Engineer: The target is tRNA 2-thiouridine synthesizing protein A from Gammaproteobacteria.

Target sequence: MDSSQLKIVTIDAIGQPCPMPLLMLKRALKANSITETKFHLISSDENSEVDILRYCQLHHLQCRFQMISDHEFHYEIAQNMQD

Starting minibinder sequence: SKKEKEPYQFNFIVFYKDKKGKLKKRRIKILEVIPKKSRKEIREIFKIHLRDIKEEFKNYKIIKIEYDVSNLEKGEIILQ

Structure prediction before any mutation:
Amino acid sequence: MDSSQLKIVTIDAIGQPCPMPLLMLKRALKANSITETKFHLISSDENSEVDILRYCQLHHLQCRFQMISDHEFHYEIAQNMQD
Amino acid sequence: SKKEKEPYQFNFIVFYKDKKGKLKKRRIKILEVIPKKSRKEIREIFKIHLRDIKEEFKNYKIIKIEYDVSNLEKGEIILQ
């Protein structure tokens, strides 16, 4: 399957303090097939970066983090395609 | 054991001008958790991420991209 067929699940965690962004991500990961889903998490809590990246490292997930502004952080999360 | 995965982090800071000519920067971190890779292989992955970043910012004028690849190399690319 090429990447153009992946389902995109957006998790809007704006206004949610930690640990809520991570909890919302974990819920979405449980509800969706990791082999067919790309997750886009949006947070306004700067502390989400440490939580999300650490979680992805521990669970062997690819994560692309962007700091859009001081109050808007984006994470694209997917399985590593190099397996 | 042969398939044990290691974290590789590709850090970028993109310095660019928006359409009003204002200098801005975007901090990007890409975490890959993959089987151990050679230096050459990591450089190929870096090139892919760099290309994707340049495509994302194609409608802006990129001034410079600073990078830091997990324990392998760091530097900058000057683009105009």
């Amino acid at each position: 399957m090429d990447s153009s067929q992946l389902k995109i699940v957006t998790i809007d965690a704006i206004g949610q303090p930690c640990p809520m962004p991570l909890l919302m991500l974990k819920r979405a990961l449980k509800a969706n097939s990791i082999t067919e889903t790309k997750f886009h998490l949006i947070s306004s809590d700067e502390n989400s970066e440490v939580d999300i990246l650490r979680y992805c490292q521990l669970h062997h997930l690819q994560c692309r983090f962007q700091m859009i502004s001081d109050h808007e952080f984006h994470y694209e999360i997917a399985q590593n395609m190099q397996d | 054991s042969k398939k044990e995965k290691e974290p590789y982090q590709f850090n970028f800071i993109v310095f660019y001008k928006d359409k009003k000519g204002k200098l801005k920067k975007r901090r990007i971190k890409i975490l890959e958790v993959i089987p151990k890779k050679s230096r050459k292989e990591i450089r190929e992955i870096f090139k892919i991420h760099l290309r994707d970043i340049k495509e994302e910012f194609k409608n802006y004028k990129i001034i410079k991209i600073e990078y830091d690849v997990s324990n392998l190399e760091k530097g900058e690319i000057i683009l105009q």

Analyst: All structures and binding effects here are computed and would need experiments to confirm them.

Engineer: The first trial is L31M, in the binder's second strand. What happens?

Analyst: It is predicted to impair binding severely. L31 rests against target L53, C56 and Q57 and forms a backbone hydrogen bond with C63. With methionine, the model cannot place the binder reliably. Both side chains are hydrophobic, so leucine's branched shape may be what matters.

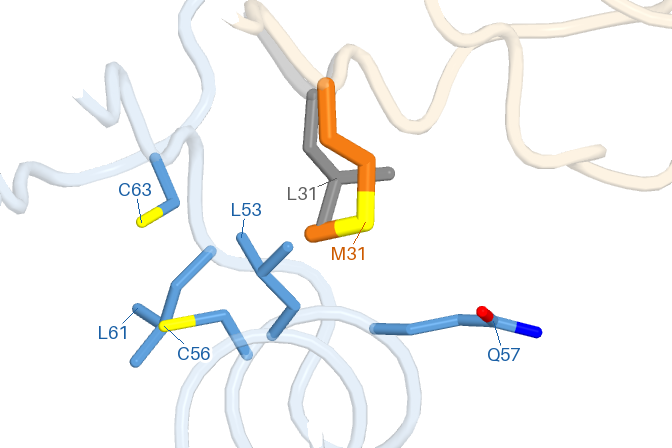
L31M near target L53, C56 and Q57, with the old side chain gray, the new one orange and target residues blue. The close-ups each come from a single predicted structure, whose polar contacts are dashed; only those that persist from model to model count as bonds in the text.

Engineer: What about R26Q/E56K, in the second strand and first helix?

Analyst: Computed binding falls sharply, and no dependable complex emerges. In the parent sequence, R26 hydrogen-bonds to target Q66 and touches I68, while E56 forms a salt bridge with target R64 and a hydrogen bond with Q66. Lysine could repel that arginine, though either change may be responsible.

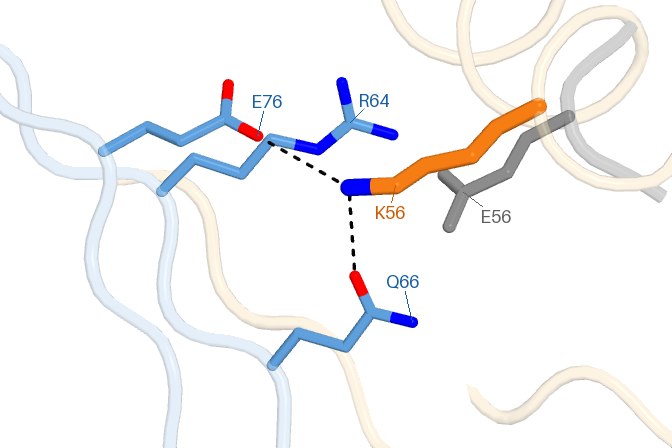
E56K with target R64, Q66 and E76.

Engineer: And L31A/I34V, both in the second strand?

Analyst: This variant is far less likely to bind, by the model, and its placement is uncertain. Alanine removes most of the side chain that meets target L53, C56 and Q57, while valine shortens the one against N80 and Q82. Lost packing is a plausible cause.

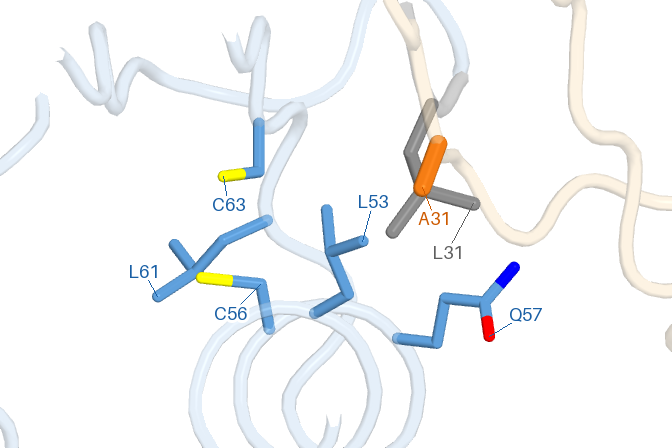
L31A beside target L53, C56 and Q57.

Engineer: How does I30V/E56Q fare?

Analyst: It is predicted to improve binding, and becomes the parent sequence. V30 lies against target R64, as isoleucine did. Binder Q56 trades the salt bridge to R64 for a hydrogen bond and still bonds to Q66. A neutral amide appears sufficient here, but neither change can take the credit alone.

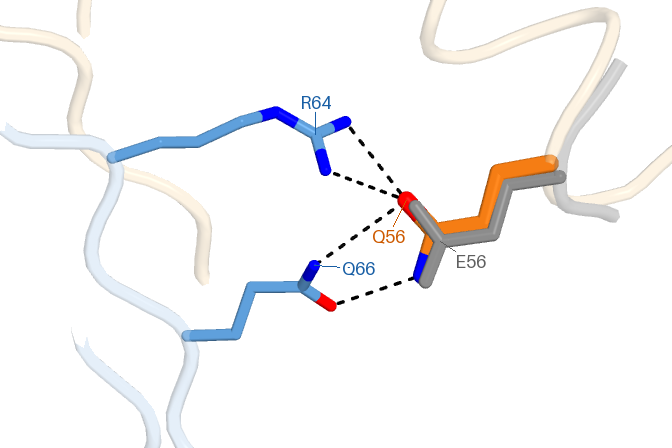
E56Q with target R64 and Q66.

Engineer: What does V33P do in the second strand?

Analyst: The predicted effect is strongly negative. V33 touches target Q57 and H60, and its backbone hydrogen-bonds to N80. Proline contacts H60, L61, Q62 and N80 but loses that bond, perhaps because its ring restricts the backbone and leaves no amide hydrogen. Binder K5 also loses contact with target H60, and binder I34 with N80.

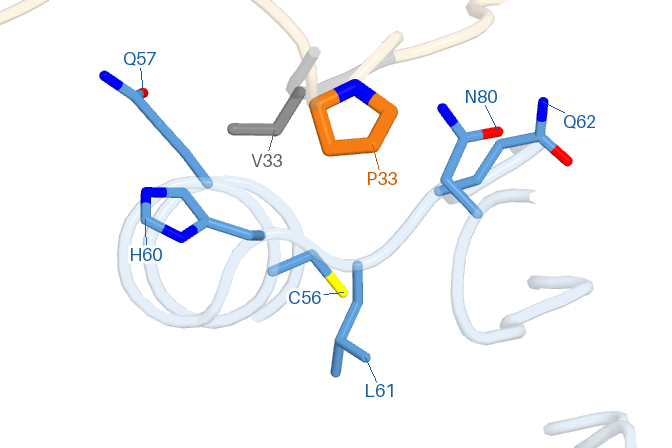
V33P among target Q57, H60, L61, Q62 and N80.

Engineer: Suppose the same strand takes R26F/I28H/K29R.

Analyst: That is predicted to be very harmful, leaving no trustworthy binding arrangement. Phenylalanine cannot reproduce R26's side-chain hydrogen bonding to target Q66. Histidine puts a polar ring where I28 meets target R64 and Q66, and arginine reshapes the charged group that pairs with target E49. Their separate effects are unknown.

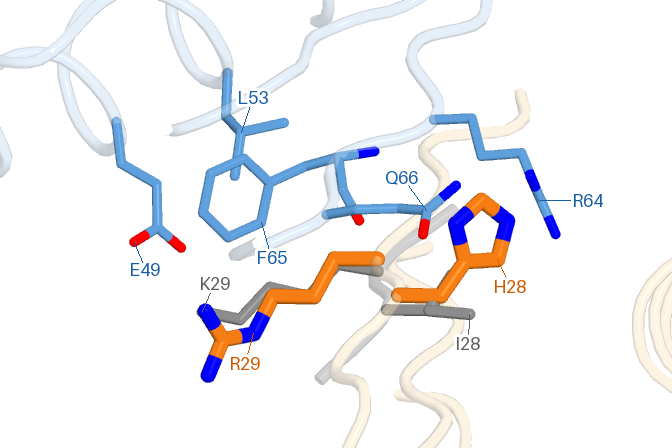
K29R and I28H, laid onto the earlier design's pose, near target E49, R64, F65 and Q66.

Engineer: What comes of K5R/I28L/E32Y, across the first two strands?

Analyst: Computed binding drops steeply, and the model settles on no reliable complex. In the parent sequence, K5 sits by target H60, I28 covers R64 and Q66, and E32 hydrogen-bonds to Q62. Tyrosine is the largest chemical departure and may fit poorly there, but the other changes could contribute.

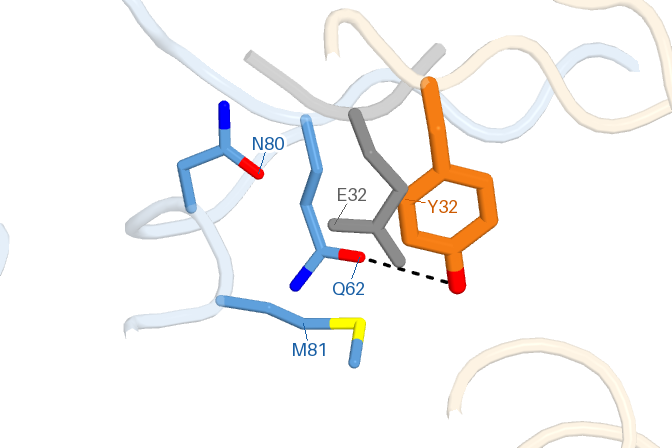
E32Y with target Q62, N80 and M81.

Engineer: How about L31W?

Analyst: Tryptophan is predicted to impair binding greatly. It keeps the backbone bond to target C63 and reaches L53, but gives up leucine's contacts with C56 and Q57. Together with the methionine result, this suggests that the site needs a particular shape as well as hydrophobicity.

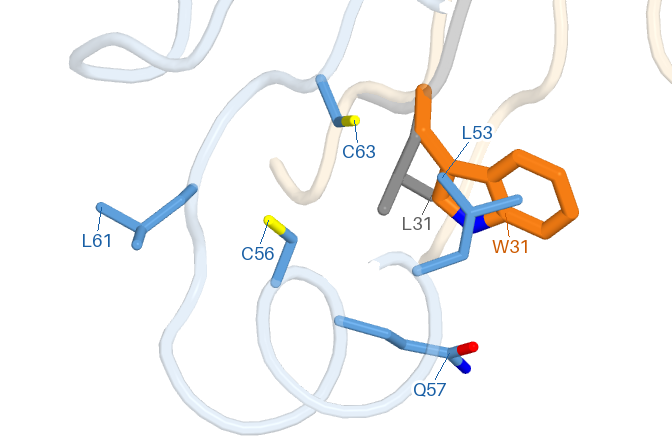
L31W beside target L53, C56, Q57 and C63.

Engineer: And E32G/Q56E/V69I, which extends to the third strand?

Analyst: It is predicted to be harmless, with no clear gain, so the parent sequence stays. Glycine drops the hydrogen bond to target Q62 and only grazes that area. Binder E56 restores the salt bridge with R64, and position 69 stays off the target.

Binder H49 now bonds to Q62, while V33 and P35 gain contacts with target N80 and Q82. Binder K5 and P7 lose their contacts, and R27 its backbone bond to target M67. These shifts may cancel out.

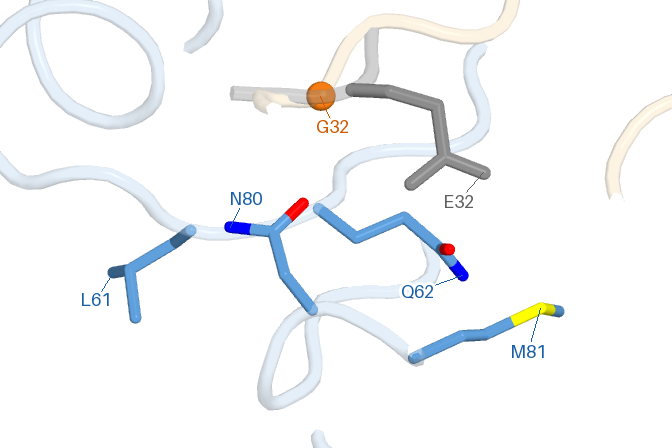
E32G near target L61, Q62 and N80.

Engineer: What does E32Q give?

Analyst: Computed binding goes up, and this change is carried forward. Like glutamate, Q32 lies along target Q62 and hydrogen-bonds to it, so the contacts alone don't explain the gain. Possibly a neutral amide, which both donates and accepts hydrogen bonds, costs less to shield from water than a charged group.

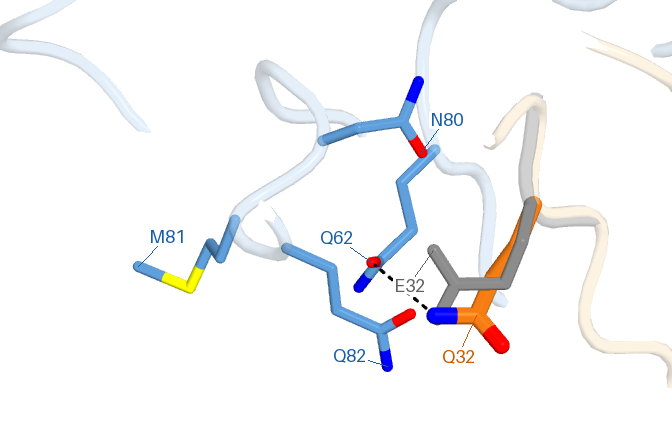
E32Q with target Q62, N80, M81 and Q82.

Engineer: Take R27N/K29R/I45A, in the second strand and first helix.

Analyst: The binder is much less likely to bind, by the model. R27 lies against target M67 and shares a backbone bond with it, whereas asparagine only brushes the region. R29 keeps the E49 salt bridge and the backbone bond to target F65, but loses lysine's packing against F65.

Position 45 has no lasting target contact either way. Binder L31 also loses target C56, and Q32 its snug contact with Q62, suggesting a looser fit along the strand.

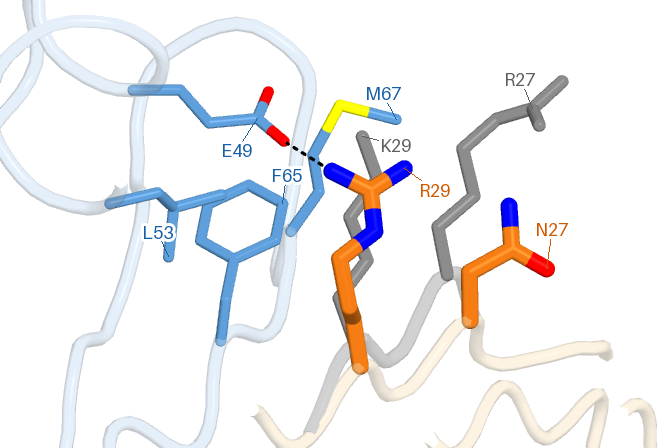
K29R and R27N with target E49, F65 and M67.

Engineer: What about K5L/L72I, in the first strand and a loop?

Analyst: The predicted effect is negative. Leucine at position 5 touches target H60 just as lysine does, and neither residue at binder position 72 has a steady target contact. The contacts leave this decline unexplained.

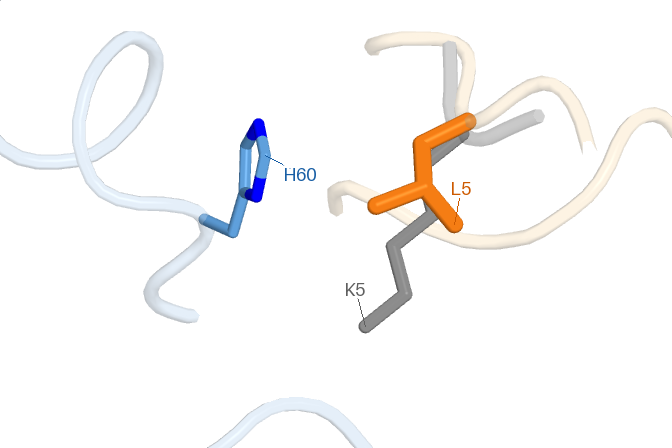
K5L beside target H60.

Engineer: How does P7L/K29L/V30I compare?

Analyst: It is predicted to impair binding. L7 still meets target Q57, and I30 still meets R64. L29 keeps its contacts with target F65 and adds L53, but cannot form the salt bridge to E49, a plausible cost. Binder V33 gains packing against target N80, while R27 loses it against M67, and L31 against C56 and Q57.

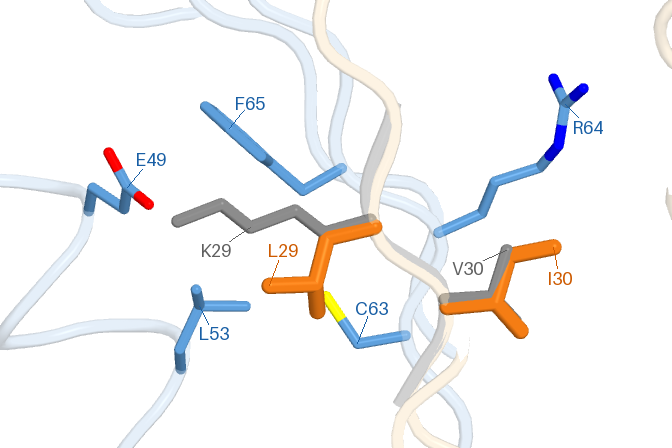
K29L and V30I near target E49, L53, R64 and F65.

Engineer: And K5L by itself?

Analyst: It is predicted to be harmless, though no better than the parent sequence. The contact with target H60 persists, so it seems not to require a charge. This points to L72I, or the combination, as the source of the earlier decline.

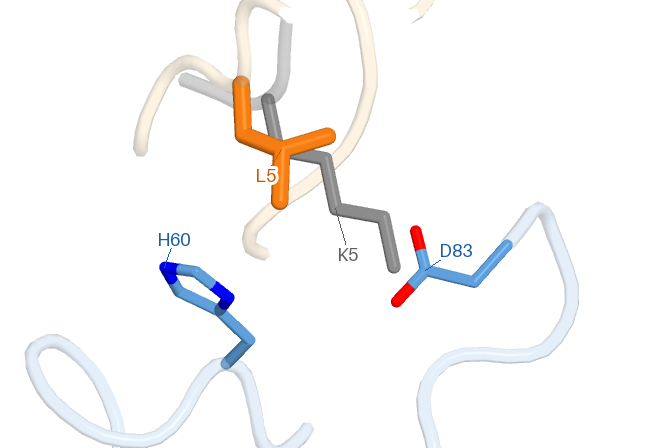
K5L with target H60 and D83.

Engineer: What happens with K17R/K25I, in the first and second strands?

Analyst: Computed binding is about unchanged, and the parent sequence stays. Neither position holds a contact with the target before or after, which may be why even losing the charge at position 25 is tolerated.

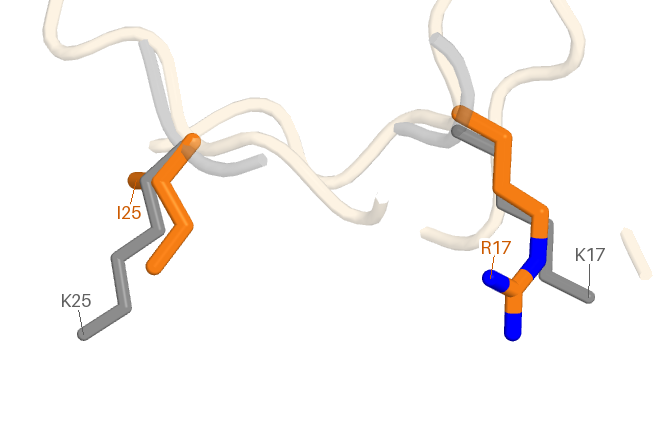
K17R and K25I, with no target residue close enough to draw.

Engineer: And E6I/I63L/D68Q, in the first and third strands?

Analyst: These are predicted to be helpful, and all enter the parent sequence. None of these binder positions steadily touches the target, so contacts offer no explanation. Isoleucine and glutamine generally suit strands better than glutamate and aspartate, respectively, and the changes remove negative charge. A steadier fold or altered electrostatics is possible, but unproven.

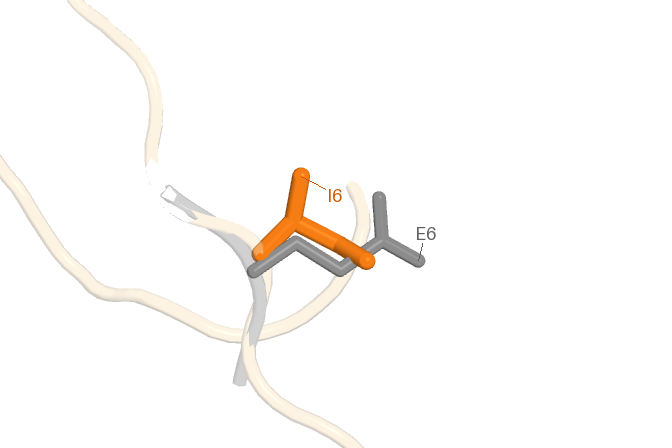
E6I, with no target residue near enough to show.

Engineer: What is the effect of V33I?

Analyst: The predicted effect is roughly neutral, and valine stays. Isoleucine retains the contact with target H60 and the backbone bond to N80, exchanging packing against Q57 for packing against N80. Binder K5 loses H60. Unlike proline, another beta-branched residue seems to preserve the local backbone geometry.

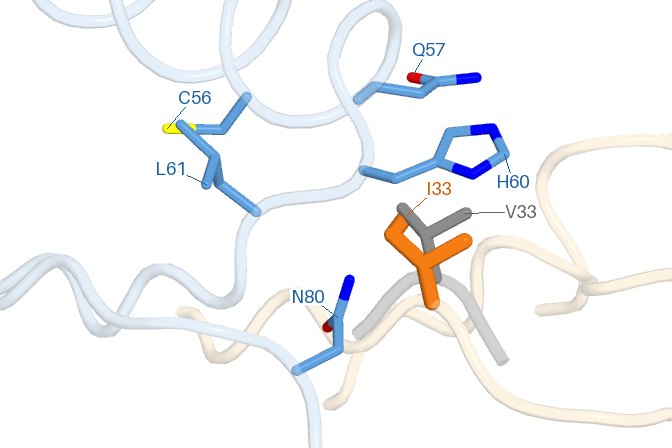
V33I among target Q57, H60 and N80.

Engineer: How does R26L/L31M/Q56E turn out?

Analyst: Computed binding goes down a long way. L26 touches target M67 and I68, and binder E56 forms a salt bridge with R64, but both positions lose their hydrogen bonds to Q66. Binder R27 also loses packing against M67. M31 keeps leucine's contacts, yet that change alone was very damaging in the starting design, so the Q66 losses may be only part of the cause.

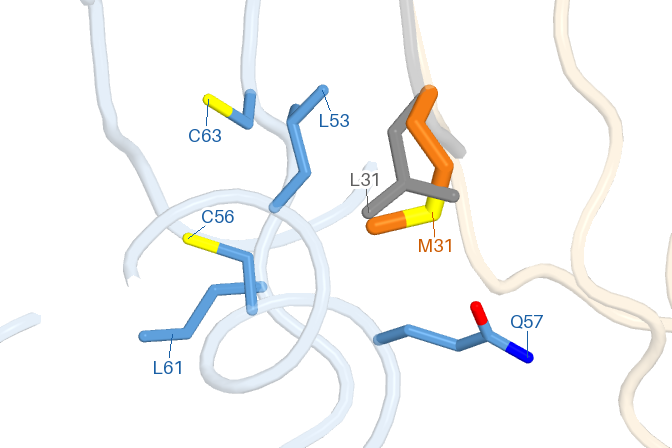
L31M near target C56, Q57 and C63.

Engineer: What about R26K/I28W?

Analyst: The variant is less likely to bind, by the model. K26 bonds to the backbone of target I68, giving up arginine's bond to Q66. W28 covers target R64 and Q66 as isoleucine does, but binder Q56 loses its bond to R64, perhaps crowded by the ring. Binder K5 loses target H60 too. New contacts from R27 to target E49 and F65, and from L72 to Q57, apparently don't compensate.

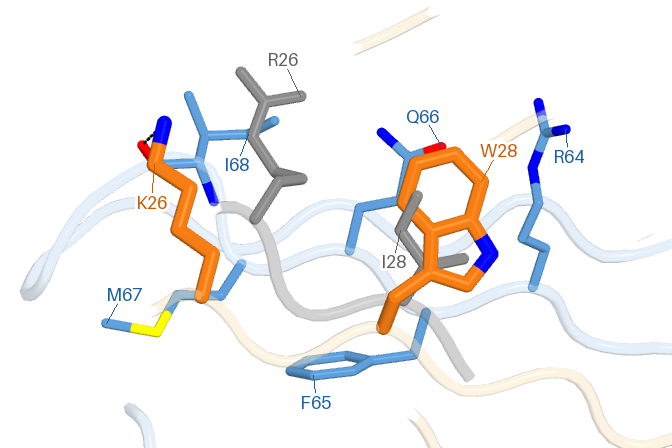
I28W and R26K with target R64, Q66 and I68.

Engineer: Which design is best overall?

Analyst: The one carrying E6I/I30V/E32Q/E56Q/I63L/D68Q. It is predicted to bind far better than the starting design, and its modelled interface is confident.

Final sequence: SKKEKIPYQFNFIVFYKDKKGKLKKRRIKVLQVIPKKSRKEIREIFKIHLRDIKEQFKNYKILKIEYQVSNLEKGEIILQ

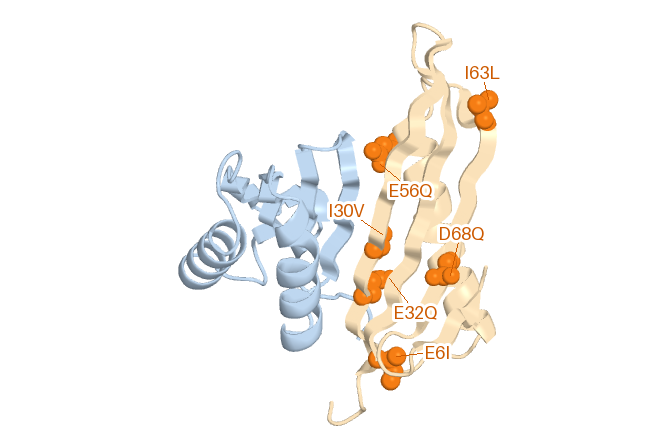
The final complex, with the target pale blue, the binder pale orange and side chains that differ from the start as orange spheres.

Engineer: What does this target want from a binder?

Analyst: The predictions favor a strand running alongside the target's own, with backbone bonds from binder positions 27, 29 and 31 to target M67, F65 and C63, and from position 33 to N80. Leucine is preferred at 31, against target C56 and Q57. Position 33 accepts valine or isoleucine, and I34 meets target N80 and Q82.

Target R64 and Q66 appear best served by compact hydrophobic side chains at binder positions 28 and 30, with hydrogen bonds from binder R26 and Q56. Glutamine is favored at 32, facing target Q62. K29 supplies a positive charge for target E49, and R27 a long side chain against M67, although the evidence for these, as for positions 26, 28, 30 and 56, comes from combined changes. Position 5 tolerates lysine or leucine.

The predictions argue against methionine or tryptophan at 31 and proline at 33. Less directly, they discourage alanine at 31, rings at 28, lysine at 56, and giving up the hydrogen bonds to target Q66.